# A nanobody against the strand face of RraB

A tyrosine on a β-strand marks this site on RraB, a ribonuclease E inhibitor from Paenibacillus. More aromatic side chains line the neighboring strands, with acidic residues scattered among them. The binder was a 125-residue nanobody. Every structure and effect described here was predicted, and no binding measurements were involved.

Target sequence, possibly one domain of the protein: MRIGILIVLILLTGCSGNYNSMQKTSEDKVSLEQYFYSQSEEQLKKLHEKLATEGYQVSEQISYEHNGKTEWSFYSTKEVNRNEISQEDVKAENHAKQFEVNYDGHGFSLED

Starting nanobody: QVQLVESGGGSVQAGGSLRLSCAASGRTDILRLMAWFRQAPGKERENVAVINLDDGSTYYAESVKGRFTISRDNAKNTVYLQMNSLKPEDTAVYYCAASFFYKVGYGLDIRAHYWGQGTQVTVSS

Predicted complex (target, then binder):
């Protein structure tokens, strides 16, 4: 109670082998990717520009054929804590609704 | 942007083997997944195998599991489909496909962004 010795000792002795607190903080960060597509190039371009101004990195937009129609896609990237992923999914759904495009879920960049 | 070219299709008797190849060219650096789809006459196109180009993970349709193997070369521009113990039901046009992103839990549920022109596989009784 008087001294943080128990806290420090518990952390040091109970945290055998894995850099418990430091590794957990470093390992809690992920590079979150979020995927968007639309048959409207214009609406998708507007979202692309919006996300770039909000601190997301954005990929180039690509075009392709899907079920006989031209479609466009891009993804955004942002470093987040793992506990923020659900909030980021909600934000992505709201952005997609605002711009009348589709949100196709999230993934992760493989590089650190 | 990206071009996919299949080869290795042909005719074989049931129980035989074929190896399909798919060469990717152009902006192959953006590709994250490659896959094989097939379409039999009168049927919908189905995904039969996926390989993750980043980590090498593979996924297969139940109808081909244990018989088909998707693999890649070290340059990651060519993928293969080894098809063993072929059945008449495997007769289809086989398409190479690629994606430049994938969501968590994708398995066979992928959004293909690039397609080859297809190669015919015919398995006779």
């Amino acid at each position: 109670m008087r001294i943080g010795i128990l806290i420090v000792l518990i952390l040091l002795t109970g945290c055998s082998g894995n850099y418990n607190s430091m590794q957990k903080t470093s390992e809690d960060k992920v590079s979150l990717e979020q995927y968007f597509y639309s048959q409207s190039e214009e609406q998708l371009k507007k979202l692309h520009e919006k996300l770039a101004t909000e601190g997301y990195q954005v990929s180039e937009q690509i075009s392709y054929e899907h079920n006989g129609k031209t479609e466009w896609s891009f993804y955004s990237t942002k470093e987040v804590n793992r506990n923020e992923i659900s909030q980021e999914d909600v934000k992505a759904e709201n952005h997609a609704k605002q711009f009348e495009v589709n949100y196709d879920g999230h993934g992760f960049s493989l590089e650190d | 942007q990206v071009q996919l070219v299949e080869s290795g299709g042909g005719s074989v008797q049931a129980g035989g083997s074929l190896r399909l190849s798919c060469a990717a060219s152009g902006r192959t650096d953006i590709l994250r997944l490659m896959a094989w789809f097939r379409q039999a006459p009168g049927k919908e196109r189905e995904n039969v195998a996926v390989i993750n180009l980043d980590d090498g993970s593979t996924y297969y349709a139940e109808s081909v599991k244990g018989r088909f193997t998707i693999s890649r070369d070290n340059a990651k521009n060519t993928v293969y489909l080894q098809m063993n113990s072929l059945k008449p039901e495997d007769t289809a046009v086989y398409y190479c496909a690629a994606s430049f992103f994938y969501k968590v839990g994708y398995g066979l549920d992928i959004r293909a962004h690039y397609w080859g022109q297809g190669t015919q596989v015919t398995v006779s009784s």

Numbering runs sequentially along each chain and follows no antibody scheme. CDR3 made most of the starting contacts, including those to that tyrosine, target Y35. Each design was built on the current lead, the best so far, and compared with it. All swaps are in the nanobody.

## R27→H and F101→V

In CDR1, R27 formed a salt bridge with target E60, while F101 in CDR3 lay against target Y35, S73 and Y75. With histidine and valine in their places, predicted binding was much weaker. No reliable pose emerged, and this design alone could not apportion the loss between the swaps.

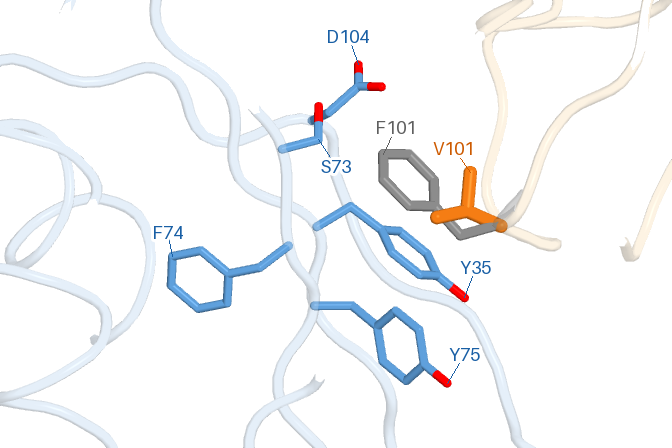
F101→V overlaid on the earlier pose near target Y35, S73 and Y75, with the old side chain gray, the new one orange and target residues blue. Here and below, any dashes link polar atoms that lie close in one sampled model; the discussion ignores those that don't recur across predictions.

## F101→V

The same valine swap was made alone, removing the ring that met target Y35, S73 and Y75. Predicted binding was reduced. The pose was again uncertain, but a short, branched side chain plausibly could not span the two tyrosines. The starting nanobody remained the current lead.

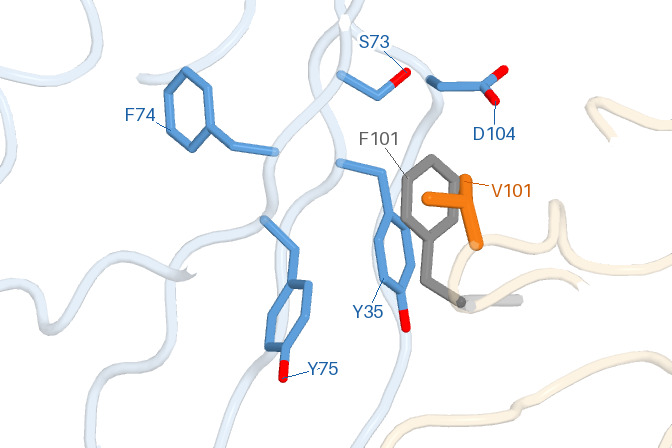
F101→V beside target Y35, S73, Y75 and D104.

## R27→E and Y102→R

One swap reversed the charge of R27, the partner of target E60. The other replaced CDR3's Y102, which made a backbone hydrogen bond to target Y35. Together they were predicted to stabilize the complex, and both were carried forward in the new current lead.

E27 had no lasting contact with the target. R102 kept the backbone bond and added a salt bridge to target E33 and a hydrogen bond to the backbone of target F108. Binder H113 also gained a hydrogen bond to target S73. Arginine's long reach and positive charge may suit this acidic edge, although neither swap was tested alone.

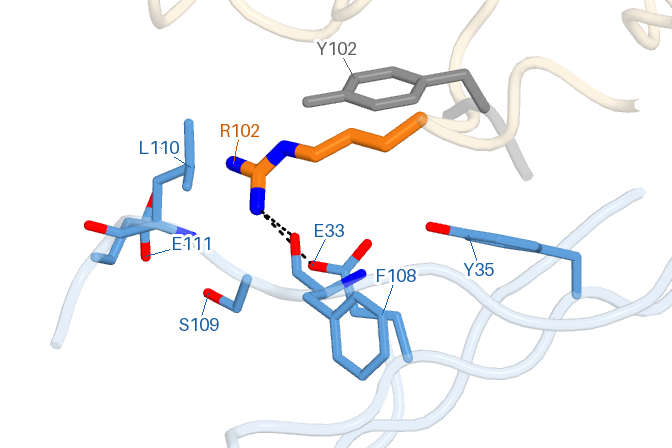
Y102→R among target E33, Y35, F108 and L110.

## F100→S and R102→Y

In the current lead, F100 of CDR3 covered target I62, S73, F74 and Y75, and R102 bonded to target E33, Y35 and F108. The design with serine at 100 and tyrosine back at 102 was far inferior by the score.

S100 only grazed target I62, Y102 rested on target L110 without the arginine's bonds, and binder Y114 lost contact with I62. A polar serine beside a hydrophobic residue and the missing bonds could both have contributed.

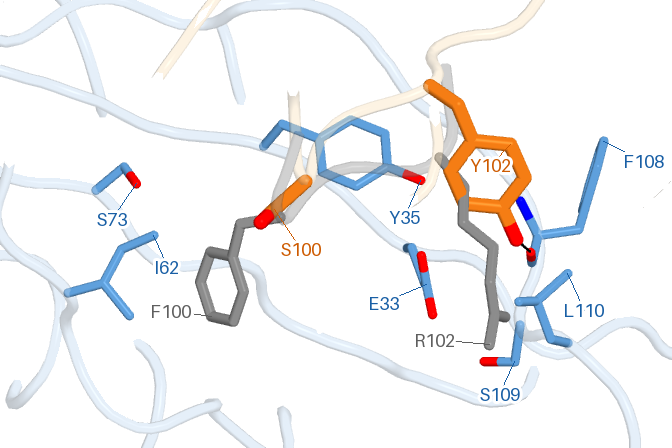
F100→S and R102→Y with target E33, Y35, I62, S73 and L110.

## R102→I and R111→I

Two CDR3 arginines became isoleucines. R102 had engaged target E33, Y35 and F108, while R111 had packed against and hydrogen-bonded to target Y37 and formed a salt bridge with target E71. Predicted binding fell sharply, and the nanobody found no dependable pose. Removing two positive charges from opposite an acidic surface was a likely cause.

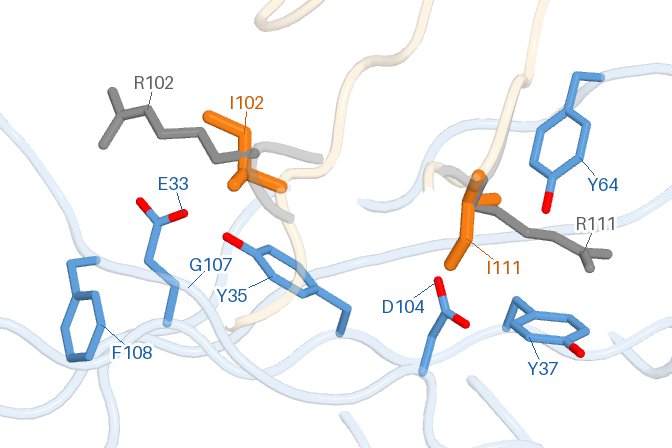
R102→I and R111→I overlaid on the earlier pose near target E33, Y35, Y37 and F108.

## D55→G and K103→G

D55 in CDR2 had no persistent target contact. K103 in CDR3 lay along target Y35, D104 and G105 and paired its charge with D104. Turning both into glycine was predicted to destabilize the complex greatly.

Neither glycine held on to the target, and binder Y114 left target I62. The lysine was the more obvious loss, but added loop flexibility from either glycine may also have mattered.

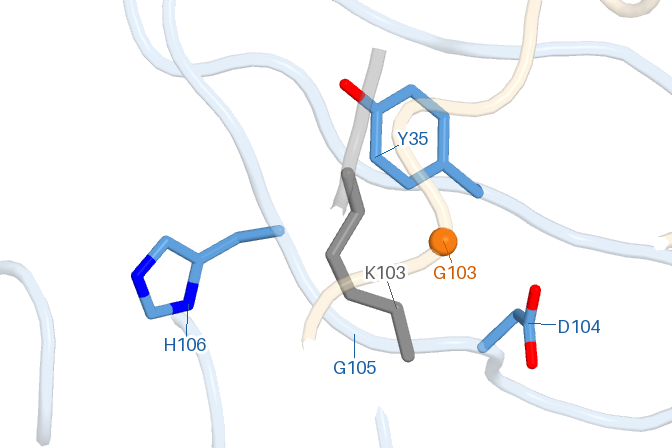
K103→G next to target Y35, D104, G105 and H106.

## F100→M and R111→S

Methionine replaced F100, which spanned target I62 and S73 through Y75, and serine replaced R111, the partner of target Y37 and E71. Predicted binding was much weaker, with no trustworthy pose. Serine has neither the length nor the charge to stand in for arginine, though the methionine's share of the effect stayed unknown.

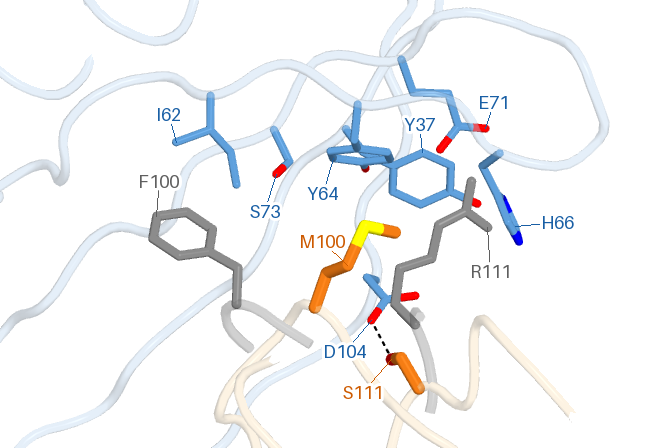
F100→M and R111→S with target Y37, I62, E71 and S73.

## F101→R

In the current lead, the F101 ring touched target Y35, S73 and D104. Arginine here made the design far inferior by the score and left its placement unresolved. Even with an aspartate nearby, a flexible, charged side chain apparently could not replace a flat hydrophobic ring.

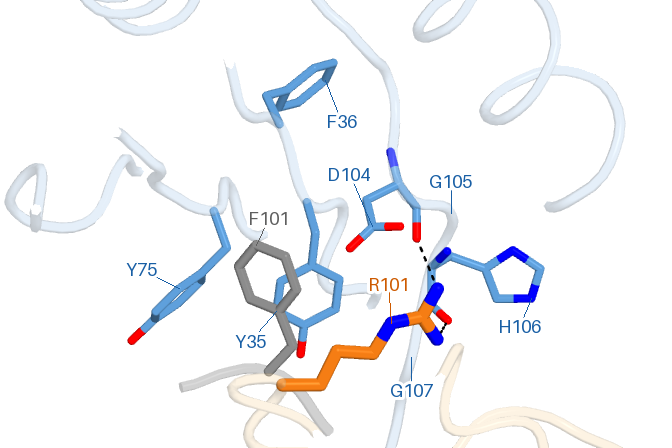
F101→R near target Y35, F36, Y75 and D104.

## K103→N

This swap changed only K103, which ran past target Y35 and G105 and formed a salt bridge with target D104. Predicted binding was greatly reduced.

N103 still touched Y35 and hydrogen-bonded to the backbone of D104, but the salt bridge was gone. Taken with the glycine design, this suggested that the position needs lysine's length and charge.

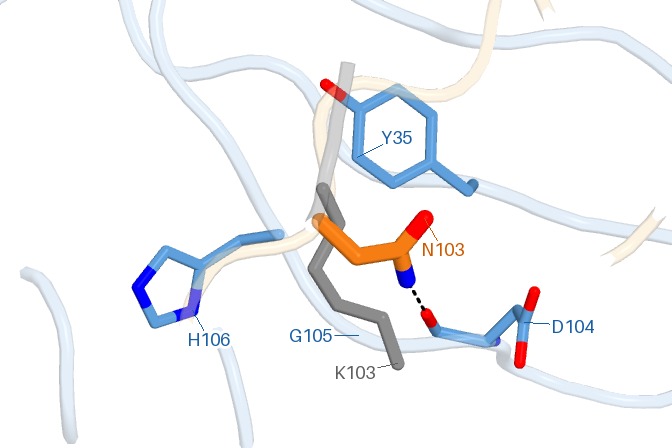
K103→N beside target Y35, D104 and G105.

## R102→I and H113→R

R102 bonded to target E33, Y35 and F108. Later in CDR3, H113 sat against target I62 and Y64 and hydrogen-bonded to target S73. The pair of swaps was predicted to destabilize the complex severely.

I102 retained only the backbone bond to Y35. R113 kept the histidine's contacts and added a hydrogen bond to Y64, and binder R32 reached the backbone of F108. However, binder F100 and F101 both lost S73, and F100 also lost target F74. The new bonds apparently did not make up for looser packing and the missing arginine at 102.

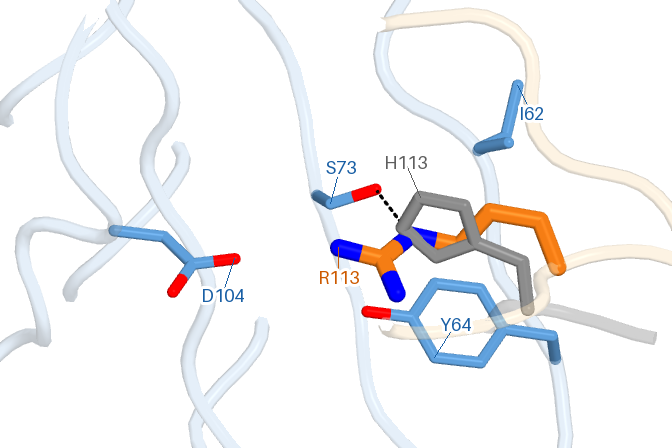
H113→R with target I62, Y64, S73 and D104.

## F101→P

Proline took the place of the ring that contacted target Y35, S73 and D104. Predicted binding dropped steeply.

The nanobody shifted on the target, P101 touched only Y35, and binder K103 lost its contact with that tyrosine. Proline covers less surface and constrains the backbone, which may have displaced the neighboring residues.

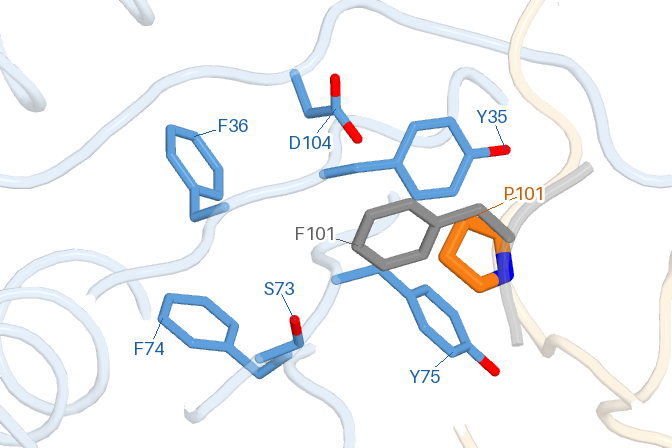
F101→P among target Y35, S73, Y75 and D104.

## F101→I

Isoleucine offered a sizable nonaromatic side chain where F101 met target Y35, S73 and D104. By the score, this design was far inferior.

I101 reached only Y35. Binder R111 gained a salt bridge to D104, but binder H113 lost its bond to S73 and binder Y114 came away from target I62. As valine, arginine and proline had also suggested, the broad ring seemed to matter beyond hydrophobicity alone.

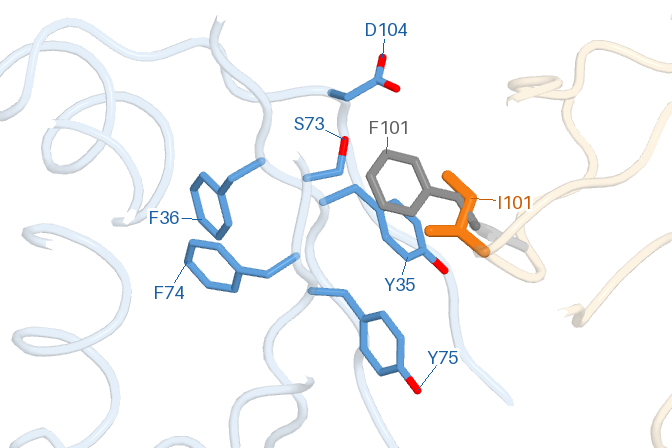
F101→I near target Y35, F36, S73 and D104.

## R111→V

R111, which engaged target Y37 and E71, was changed by itself to valine. Predicted binding was weaker.

V111 merely brushed target D104. Other contacts rearranged: binder Q1 and R102 found the backbones of target S63 and S31, and binder F101 met target Y75, while binder F100 and H113 lost contacts with target S73 and binder K103 stopped packing against D104. Like isoleucine and serine, valine was probably unable to replace a long cation bridging the tyrosine and glutamate.

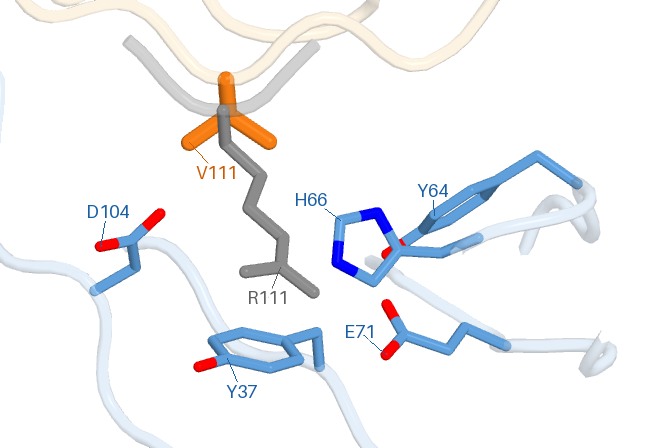
R111→V with target Y37, H66, E71 and D104.

## F100→V

Valine replaced the ring that covered target I62, S73, F74 and Y75. Predicted binding improved, and this design became the current lead.

V100 contacted only I62, so its own contacts did not explain the gain. Neighboring binder F101 now touched target F36 and F74 as well as Y35, S73 and D104, while binder R102 rested on target L110 and no longer paired with target E33. A compact hydrophobe may have let F101 settle better while still covering I62. Polar serine and longer methionine might not do both, but each had been tested only alongside another swap.

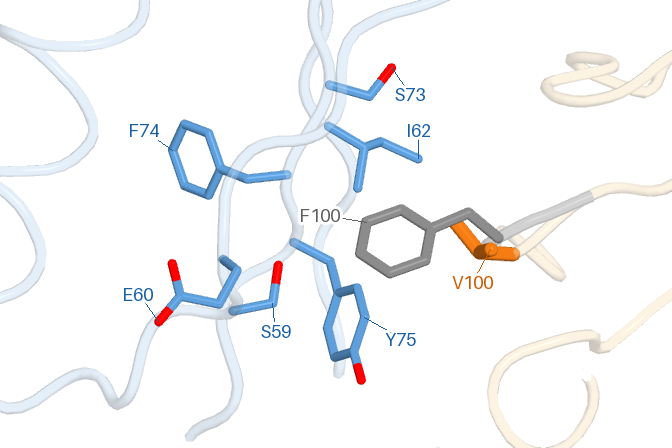
F100→V beside target I62, S73, F74 and Y75.

## V104→L and D109→N

Binder V104 in CDR3 packed against target H106 and F108 and shared a main-chain hydrogen bond with H106. Binder D109 had no regular target partner. With leucine and asparagine substituted, predicted binding was much weaker.

The pose moved, and neither new residue kept contact with the target. Binder R32 lost target E33 and Y75, and binder D54 lost target L110. New contacts from binder V100, R102 and K103 to target Y64, E33 and D104, respectively, evidently did not compensate.

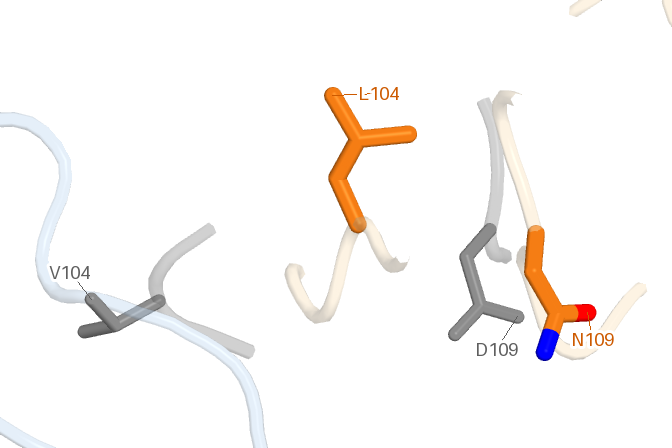
V104→L and D109→N, with the old binder overlaid on the new pose and no target residue near enough to draw.

## V104→L

Here leucine alone replaced the valine that met target H106 and F108. This swap was predicted to destabilize the complex strongly.

L104 lost both the packing and the main-chain bond, although binder R102 regained its salt bridge to target E33. Leucine was thus enough to cause a large loss without D109→N. Valine's compact, β-branched shape probably helps hold the backbone against the target strand.

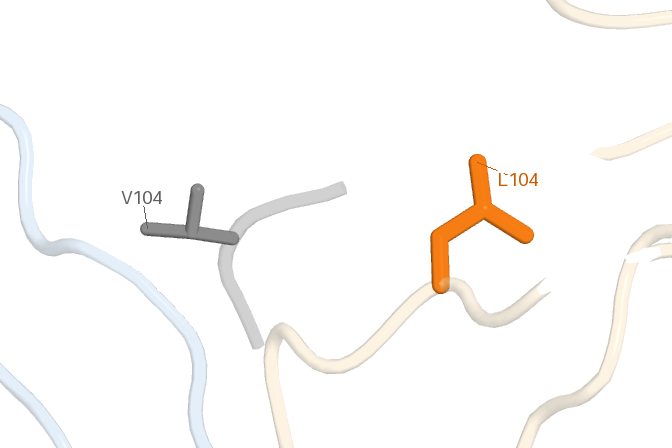
V104→L, with the old binder overlaid on the new pose and no target residue within drawing range.

## The final design

The best design overall carried R27→E, F100→V and Y102→R. Its predicted binding was far stronger than that of the starting nanobody, and its interface was modelled with confidence.

Final nanobody: QVQLVESGGGSVQAGGSLRLSCAASGETDILRLMAWFRQAPGKERENVAVINLDDGSTYYAESVKGRFTISRDNAKNTVYLQMNSLKPEDTAVYYCAASVFRKVGYGLDIRAHYWGQGTQVTVSS

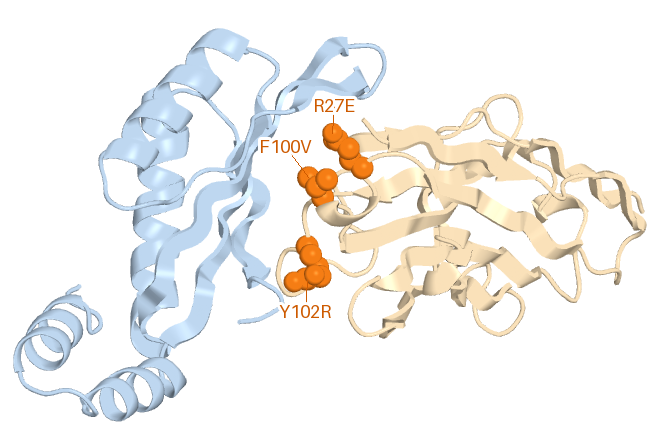
The whole final complex, with the target pale blue, the binder pale orange and the side chains that differ from the start as orange spheres.

## What the target wants from a binder

The predictions favored an interface carried by binder residues 100 to 104 and 111. They preferred a small hydrophobe at 100 against target I62, phenylalanine at 101 across target Y35, S73 and F74, and valine at 104 pairing with the backbone of target H106.

Long, positive side chains were favored around that core: K103 for target D104, and R111 for target Y37, H66 and E71. R102, bonded to target Y35 and F108, also belonged to the best design, but its benefit was never isolated. Supporting contacts came from binder R32 on target E33 and Y75, binder D54 on target L110, and binder H113 on target I62, Y64 and S73. The best design did without the salt bridge from position 27 to target E60.

The predictions argued against removing the ring at 101, putting short neutral residues at 103 or 111, or enlarging 104 to leucine. Neighboring positions could prefer quite different side chains: valine improved predicted binding at 100 and reduced it at 101.